The target is a type II toxin-antitoxin system RelE/ParE family toxin from Geminocystis.

Target sequence: MSLLIRVSTKASQDLEDLFNYLARENESIAFKFFDSSRETIALLAKMPNLGKSCQIANPKLKGLRQYRFKGFNKFLVFYFVSDNLLIIVRVLQGNRDIETILNKE

Starting minibinder sequence: MKELRKLVKELLKEIVESLEKRGKKPSMGLFLMFLIVVAEHKYKKLKPKDQDKFAKEFAKEAVKYLKKNQ

All structures here are computed models, and the binding outcomes drawn from them are predictions rather than measurements.

## Candidate 1: position 55

Changing A to Y at position 55, in the binder's third helix, leaves predicted binding unchanged. The alanine rests against target D35, whereas the tyrosine reaches target R38, and binder M33 picks up a contact with target S12. The ring seems to trade one contact for another. The starting sequence remains the working design, the best so far and the basis for the next candidate.

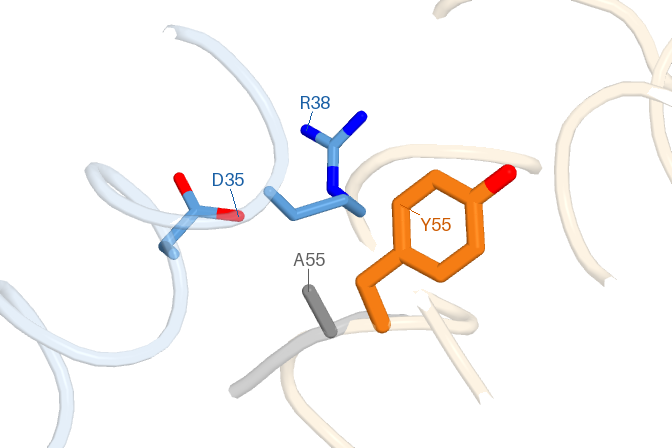
A to Y at binder position 55, with the old side chain in gray, the new one in orange, and target D35 and R38 in blue. Dashes in these pictures mark polar contacts in a single prediction; the text counts only contacts that most of the models share.

## Candidate 2: position 40

With E to I at position 40, in the second helix, predicted affinity falls. The glutamate forms a salt bridge with target K46, which isoleucine cannot make. The candidate has no reliably modeled binding mode, so the cause is uncertain: the lost charge may matter, or the branched side chain may fit poorly. E40 stays.

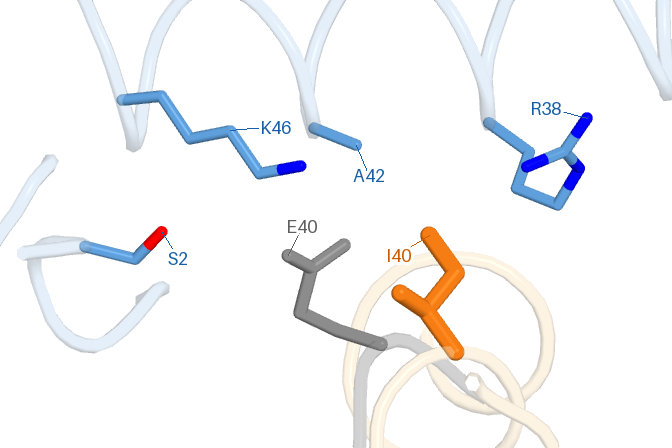
E to I at position 40, overlaid on the earlier design's pose, with target S2, R38, A42 and K46.

## Candidate 3: position 33

The mutation M to I at position 33, in the second helix, makes no real difference to predicted affinity. Both side chains touch target V7. Isoleucine also meets target S12, but the backbone hydrogen bond from binder G29 to that serine disappears, and the two effects may cancel. The mutation is not kept.

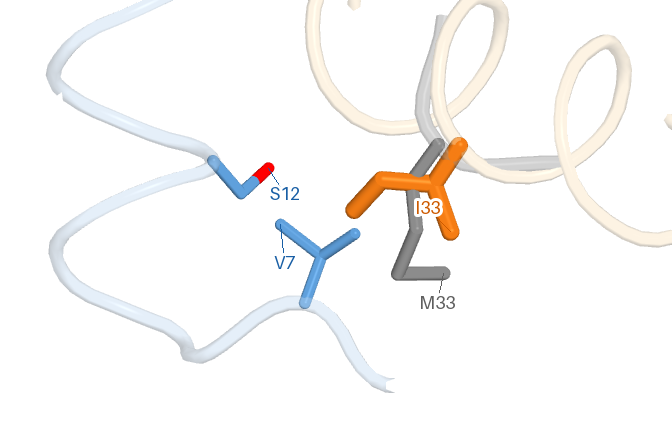
M to I at position 33, beside target V7 and S12.

## Candidate 4: positions 36 and 67

Combining I to A at position 36 with K to E at position 67 gives a predicted loss. In the working design, I36 on the second helix nestles among target I5, R38 and I41, while K67 on the third forms a salt bridge with target E27.

The new complex is too uncertain to read. Alanine probably leaves a gap, and glutamate would face another negative charge, but their effects cannot be separated. Both are dropped.

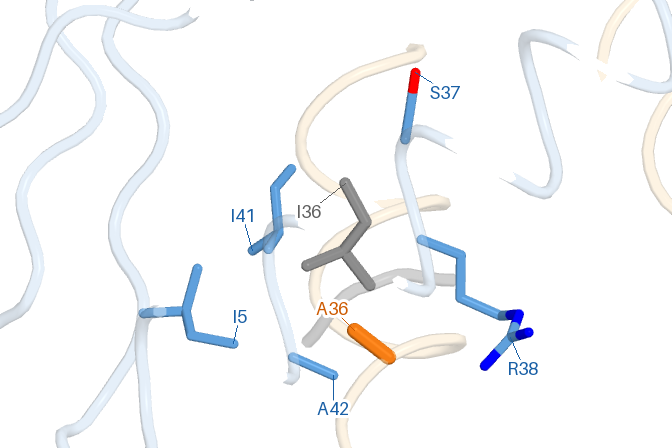
I to A at position 36, among target I5, S37, R38, I41 and A42.

## Candidate 5: position 27

S to Y at position 27, in the loop before the second helix, is expected to reduce affinity. The serine donates a hydrogen bond to target E16. Tyrosine carries its hydroxyl much farther from the backbone and plausibly cannot reproduce that bond, although there is no dependable pose to confirm this. The serine is retained.

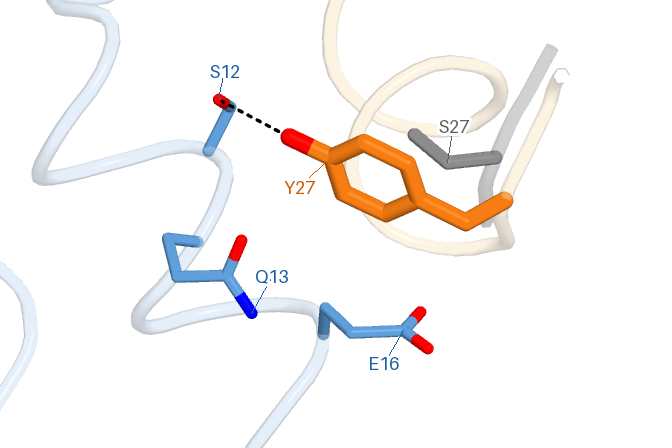
S to Y at position 27, near target S12, Q13 and E16.

## Candidate 6: position 35

Predicted binding is unchanged by L to M at position 35, in the second helix. Leucine and methionine both lie against target F34 and R38. They are similar in size and both nonpolar, which likely explains why either serves. The working design stays as it is.

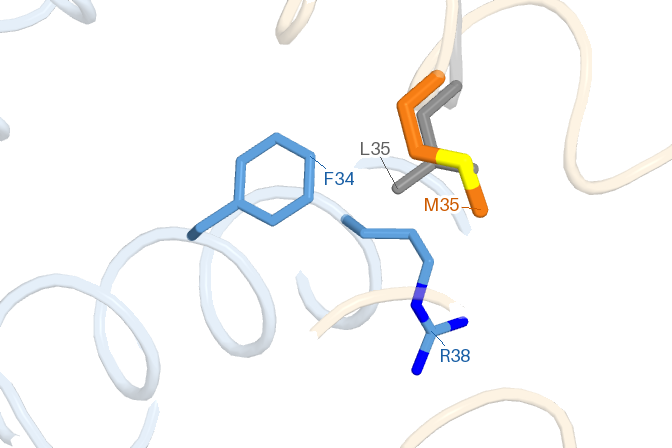
L to M at position 35, with target F34 and R38.

## Candidate 7: positions 63 and 67

This candidate pairs V to I at position 63 with K to E at position 67, and predicted affinity falls. Binder V63, in the third helix, sits against target F19 and F31, where an extra carbon might crowd the rings. The model cannot place this binder with confidence.

Both candidates carrying E67 fare worse, which casts suspicion on reversing the charge opposite target E27, but neither isolates that mutation. The pair is discarded.

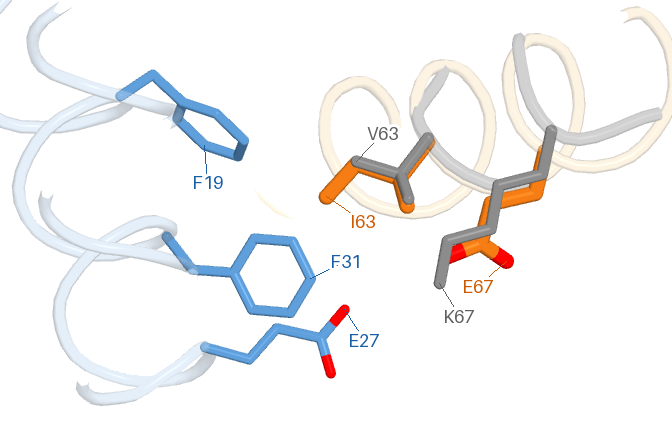
V to I at position 63 and K to E at position 67, with target F19, E27 and F31.

## Candidate 8: position 33

M to E at position 33 brings a predicted gain. Glutamate touches target V7 just as methionine does, so the contacts do not explain the difference. One possibility is that the site suits a side chain with a nonpolar stem and a polar tip. E33 enters the working design.

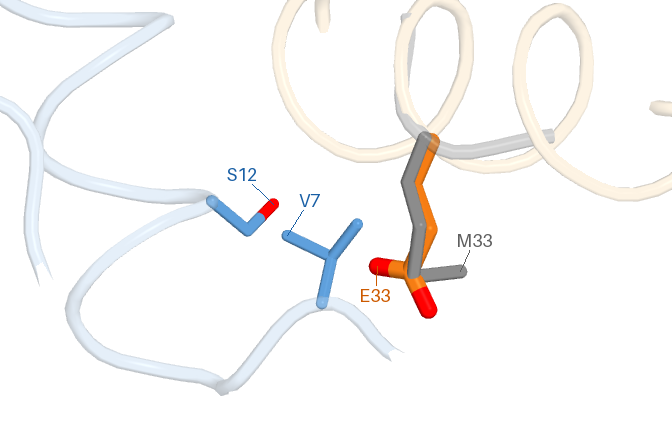
M to E at position 33, next to target V7 and S12.

## Candidate 9: position 59

Predicted binding is reduced by A to V at position 59, in the third helix. The alanine's methyl group fits against target F31 and F34, while the valine candidate yields no trustworthy pose. There may be too little room beside those rings, and valine is also less favorable in a helix. A59 stays.

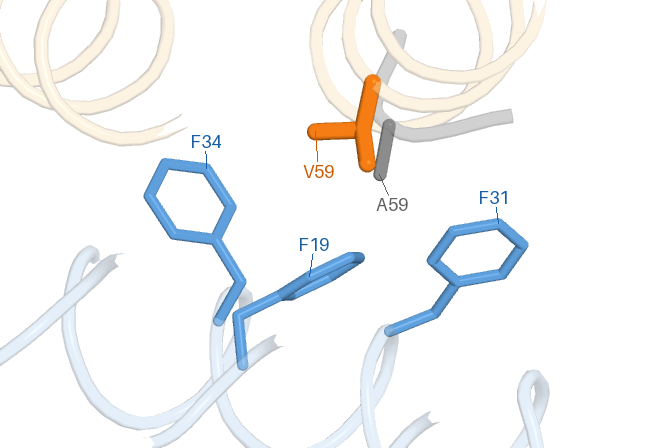
A to V at position 59, facing target F19, F31 and F34.

## Candidate 10: position 33

With E to F at position 33, predicted affinity falls sharply. The glutamate lies against target V7, and the phenylalanine's contacts cannot be assigned reliably. Since methionine and isoleucine both allow a well-defined complex, the bulk of a rigid ring is a likelier problem than hydrophobicity alone. The working design keeps E33.

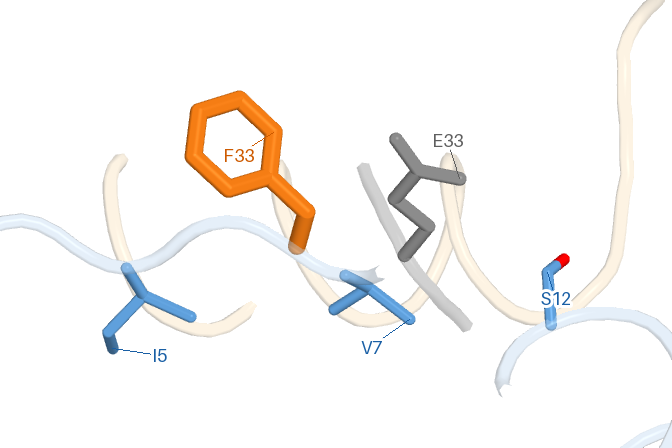
E to F at position 33, with target I5, V7 and S12.

## Candidate 11: position 52

D to S at position 52, in the third helix, produces a large predicted gain. The aspartate holds a negative charge close to target D35. Serine instead hydrogen-bonds to both target D35 and R38, and neighboring binder Q51 gains its own hydrogen bond to that arginine.

The likely benefit is twofold: a repulsion disappears, and a small neutral hydroxyl makes a partner of the same acid. This candidate becomes the working design.

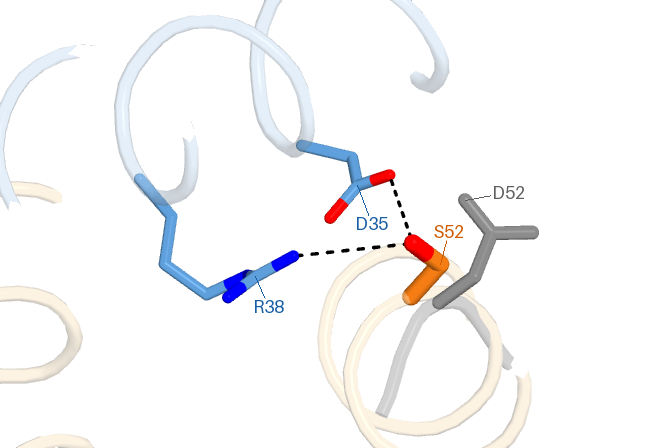
D to S at position 52, beside target D35 and R38.

## Candidate 12: position 40

Predicted affinity holds steady with E to M at position 40. In the current working design, the glutamate rests on target A42, without its earlier bridge to target K46. Methionine keeps that contact and adds target I5.

A charge therefore seems dispensable here, and isoleucine's earlier loss may reflect its shape, though the surrounding design has also changed. E40 is retained.

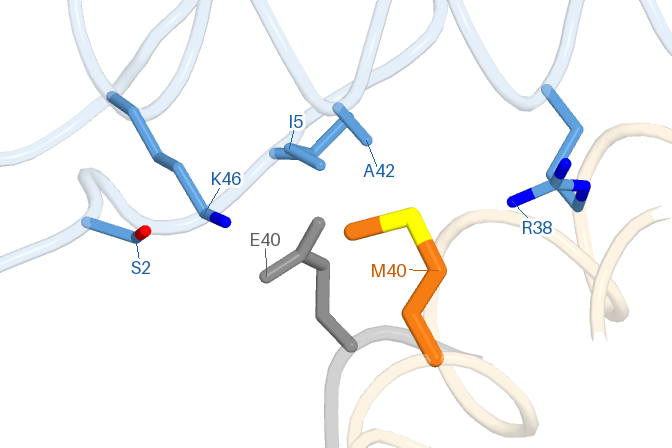
E to M at position 40, with target S2, I5, R38, A42 and K46.

## Candidate 13: positions 27 and 32

Together, S to Y at position 27 and L to V at position 32 are expected to reduce affinity. Tyrosine leans on target S12 and E16 but lacks serine's hydrogen bond to the latter. In the second helix, the shorter valine keeps target L15 and F34 and no longer reaches target S37.

Binder M28, F31 and L35 gain contacts, but binder G29 loses its backbone bond to target S12, and binder I36 and V37 both leave target I5. This suggests a less favorable seating of the helix. Tyrosine already gave a loss alone, so valine's share is unclear. Neither is kept.

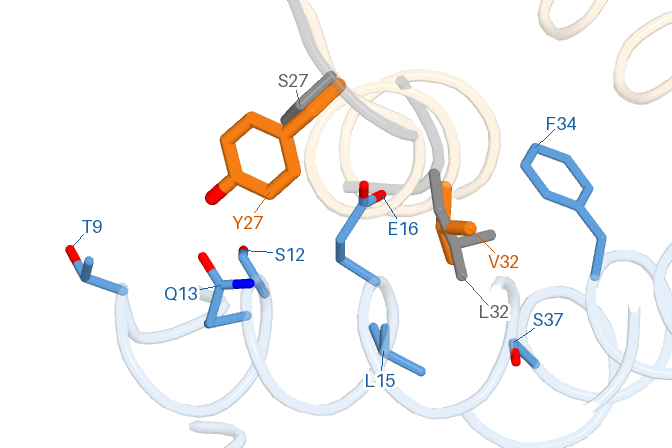
L to V at position 32 and S to Y at position 27, with target residues including S12, L15, E16, F34 and S37.

## Candidate 14: position 60

K to Q at position 60, in the third helix, leaves predicted binding about the same. Either side chain lies against target F31, suggesting that the contact depends on the carbon stem more than the terminal charge. K60 stays.

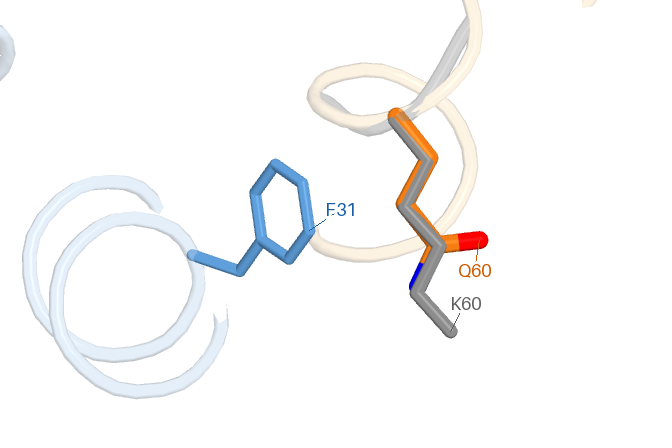
K to Q at position 60, beside target F31.

## Candidate 15: position 35

Predicted affinity rises with L to F at position 35. In the working design, leucine now touches only target F34. Phenylalanine spans target F34 and R38, and binder I36 gains a contact with target S37.

Methionine reached the same pair earlier without benefit, so the advantage may come from the broad, flat ring, which suits both an aromatic neighbor and an arginine. F35 is carried forward.

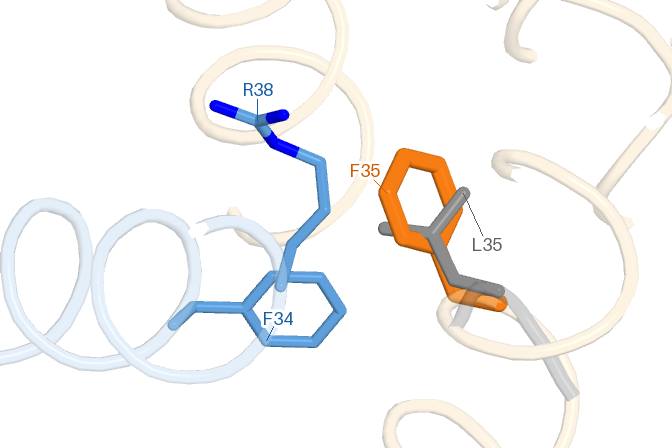
L to F at position 35, with target F34 and R38.

## Candidate 16: positions 11 and 51

With L to F at position 11 and Q to K at position 51, predicted binding is improved. Position 11, in the first helix, has no persistent target contact before or after. In the third helix, glutamine's hydrogen bond to target R38 gives way to a lysine that only grazes target D35 and R38.

Elsewhere, binder E40 gains contact with target A42, while binder L32 and I36 lose target S37 and R38, respectively. These shifts offer no clear explanation, and neither mutation can be credited alone. Both join the working design.

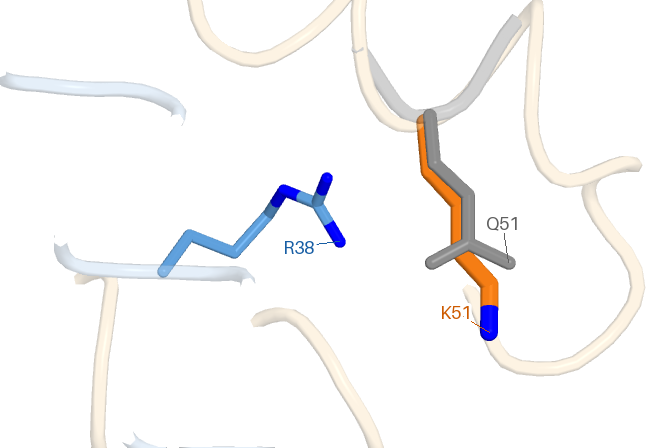
Q to K at position 51, near target R38.

## Candidate 17: positions 40 and 52

E to H at position 40 plus S to L at position 52 gives a large predicted loss. Histidine keeps the contact with target A42 but loses the salt bridge that E40 now makes with target R38. Leucine puts a nonpolar group against target D35 where serine offered a hydrogen bond.

Binder K51 also ends up near the like charge of target R38, and the bond between binder S27 and target E16 is among the other contacts lost. Depriving charged residues of polar partners is a plausible cause, though each mutation's share is unknown. Both are dropped.

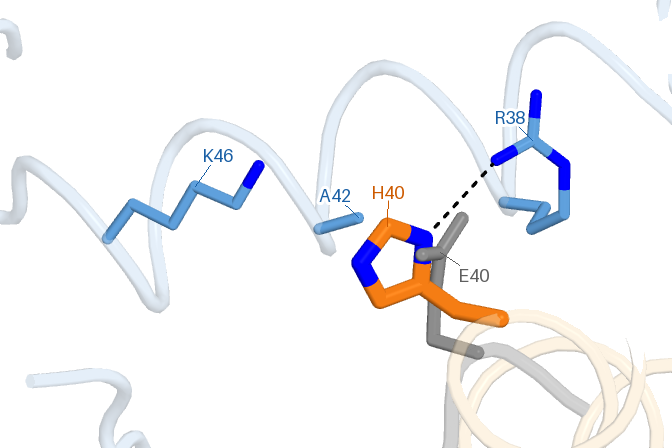
E to H at position 40, with target R38, A42 and K46.

## Candidate 18: positions 28 and 59

When M to S at position 28 accompanies A to L at position 59, predicted affinity falls steeply. The methionine, at the start of the second helix, covers target F19 and F34, whereas serine merely brushes target E16 and N20.

Leucine keeps alanine's contacts with target F31 and F34 and adds target F19, yet binder K56 loses target K32 and D35, and binder I36 loses target S37. Bulk on one helix apparently does not replace bulk removed from the other, and may push the surfaces apart. Neither mutation is adopted.

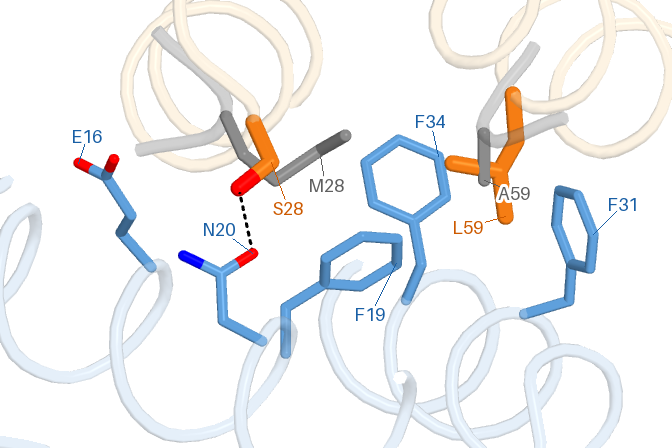
A to L at position 59 and M to S at position 28, with target E16, F19, N20, F31 and F34.

## Candidate 19: positions 29 and 52

G to E at position 29 with S to D at position 52 is expected to reduce affinity greatly. In the working design, the backbone of G29 in the second helix hydrogen-bonds to target S12 and E16, and binder S52 bonds to target D35.

No convincing pose emerges for the candidate. Aspartate undoes the earlier gain at position 52 and could account for much of the loss. Glutamate may add crowding and repulsion near target E16, but is not tested alone. The working design is unchanged.

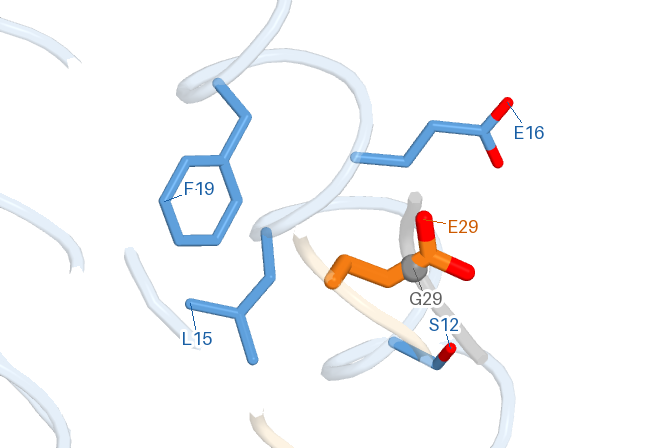
G to E at position 29, among target S12, L15, E16 and F19.

## The final design and what the target wants

Candidate 16 is the best overall, with a large predicted gain over the start and a confidently modeled interface. It carries L to F at position 11, M to E at position 33, L to F at position 35, Q to K at position 51 and D to S at position 52.

Final sequence: MKELRKLVKEFLKEIVESLEKRGKKPSMGLFLEFFIVVAEHKYKKLKPKDKSKFAKEFAKEAVKYLKKNQ

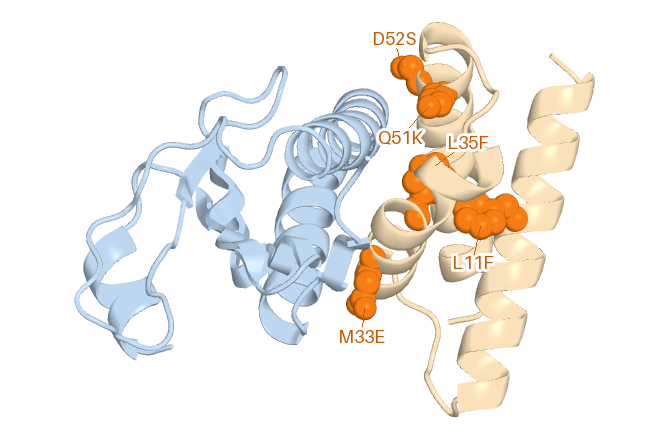
The final complex, with the target in pale blue, the binder in pale orange, and side chains that differ from the start as orange spheres.

The predictions favor a closely fitted nonpolar core. Binder M28, L32, F35, F58, A59 and V63 cover the patch formed by target L15, F19, F31 and F34, while binder I36 and V37 meet target I5. Size preferences are local: an aromatic ring helps at position 35, but alanine does better than valine at position 59. Position 33 favors glutamate, which in the final model touches target V7 and hydrogen-bonds to target S12.

Around that core, the predictions favor polar partners for the target's charges. The clearest case is a small, neutral hydrogen-bonding residue at position 52, facing target D35. Binder S27 and the G29 backbone engage target E16, binder K67 pairs with target E27, and binder E40 pairs with target R38, although methionine was tolerated at position 40.

The mutations to avoid on direct predicted evidence are aspartate at position 52, tyrosine at 27, phenylalanine at 33, isoleucine at 40 and valine at 59. Paired mutations also argue, less firmly, against shrinking binder M28 or I36, placing leucine at 52, or introducing an acid at 29 or 67.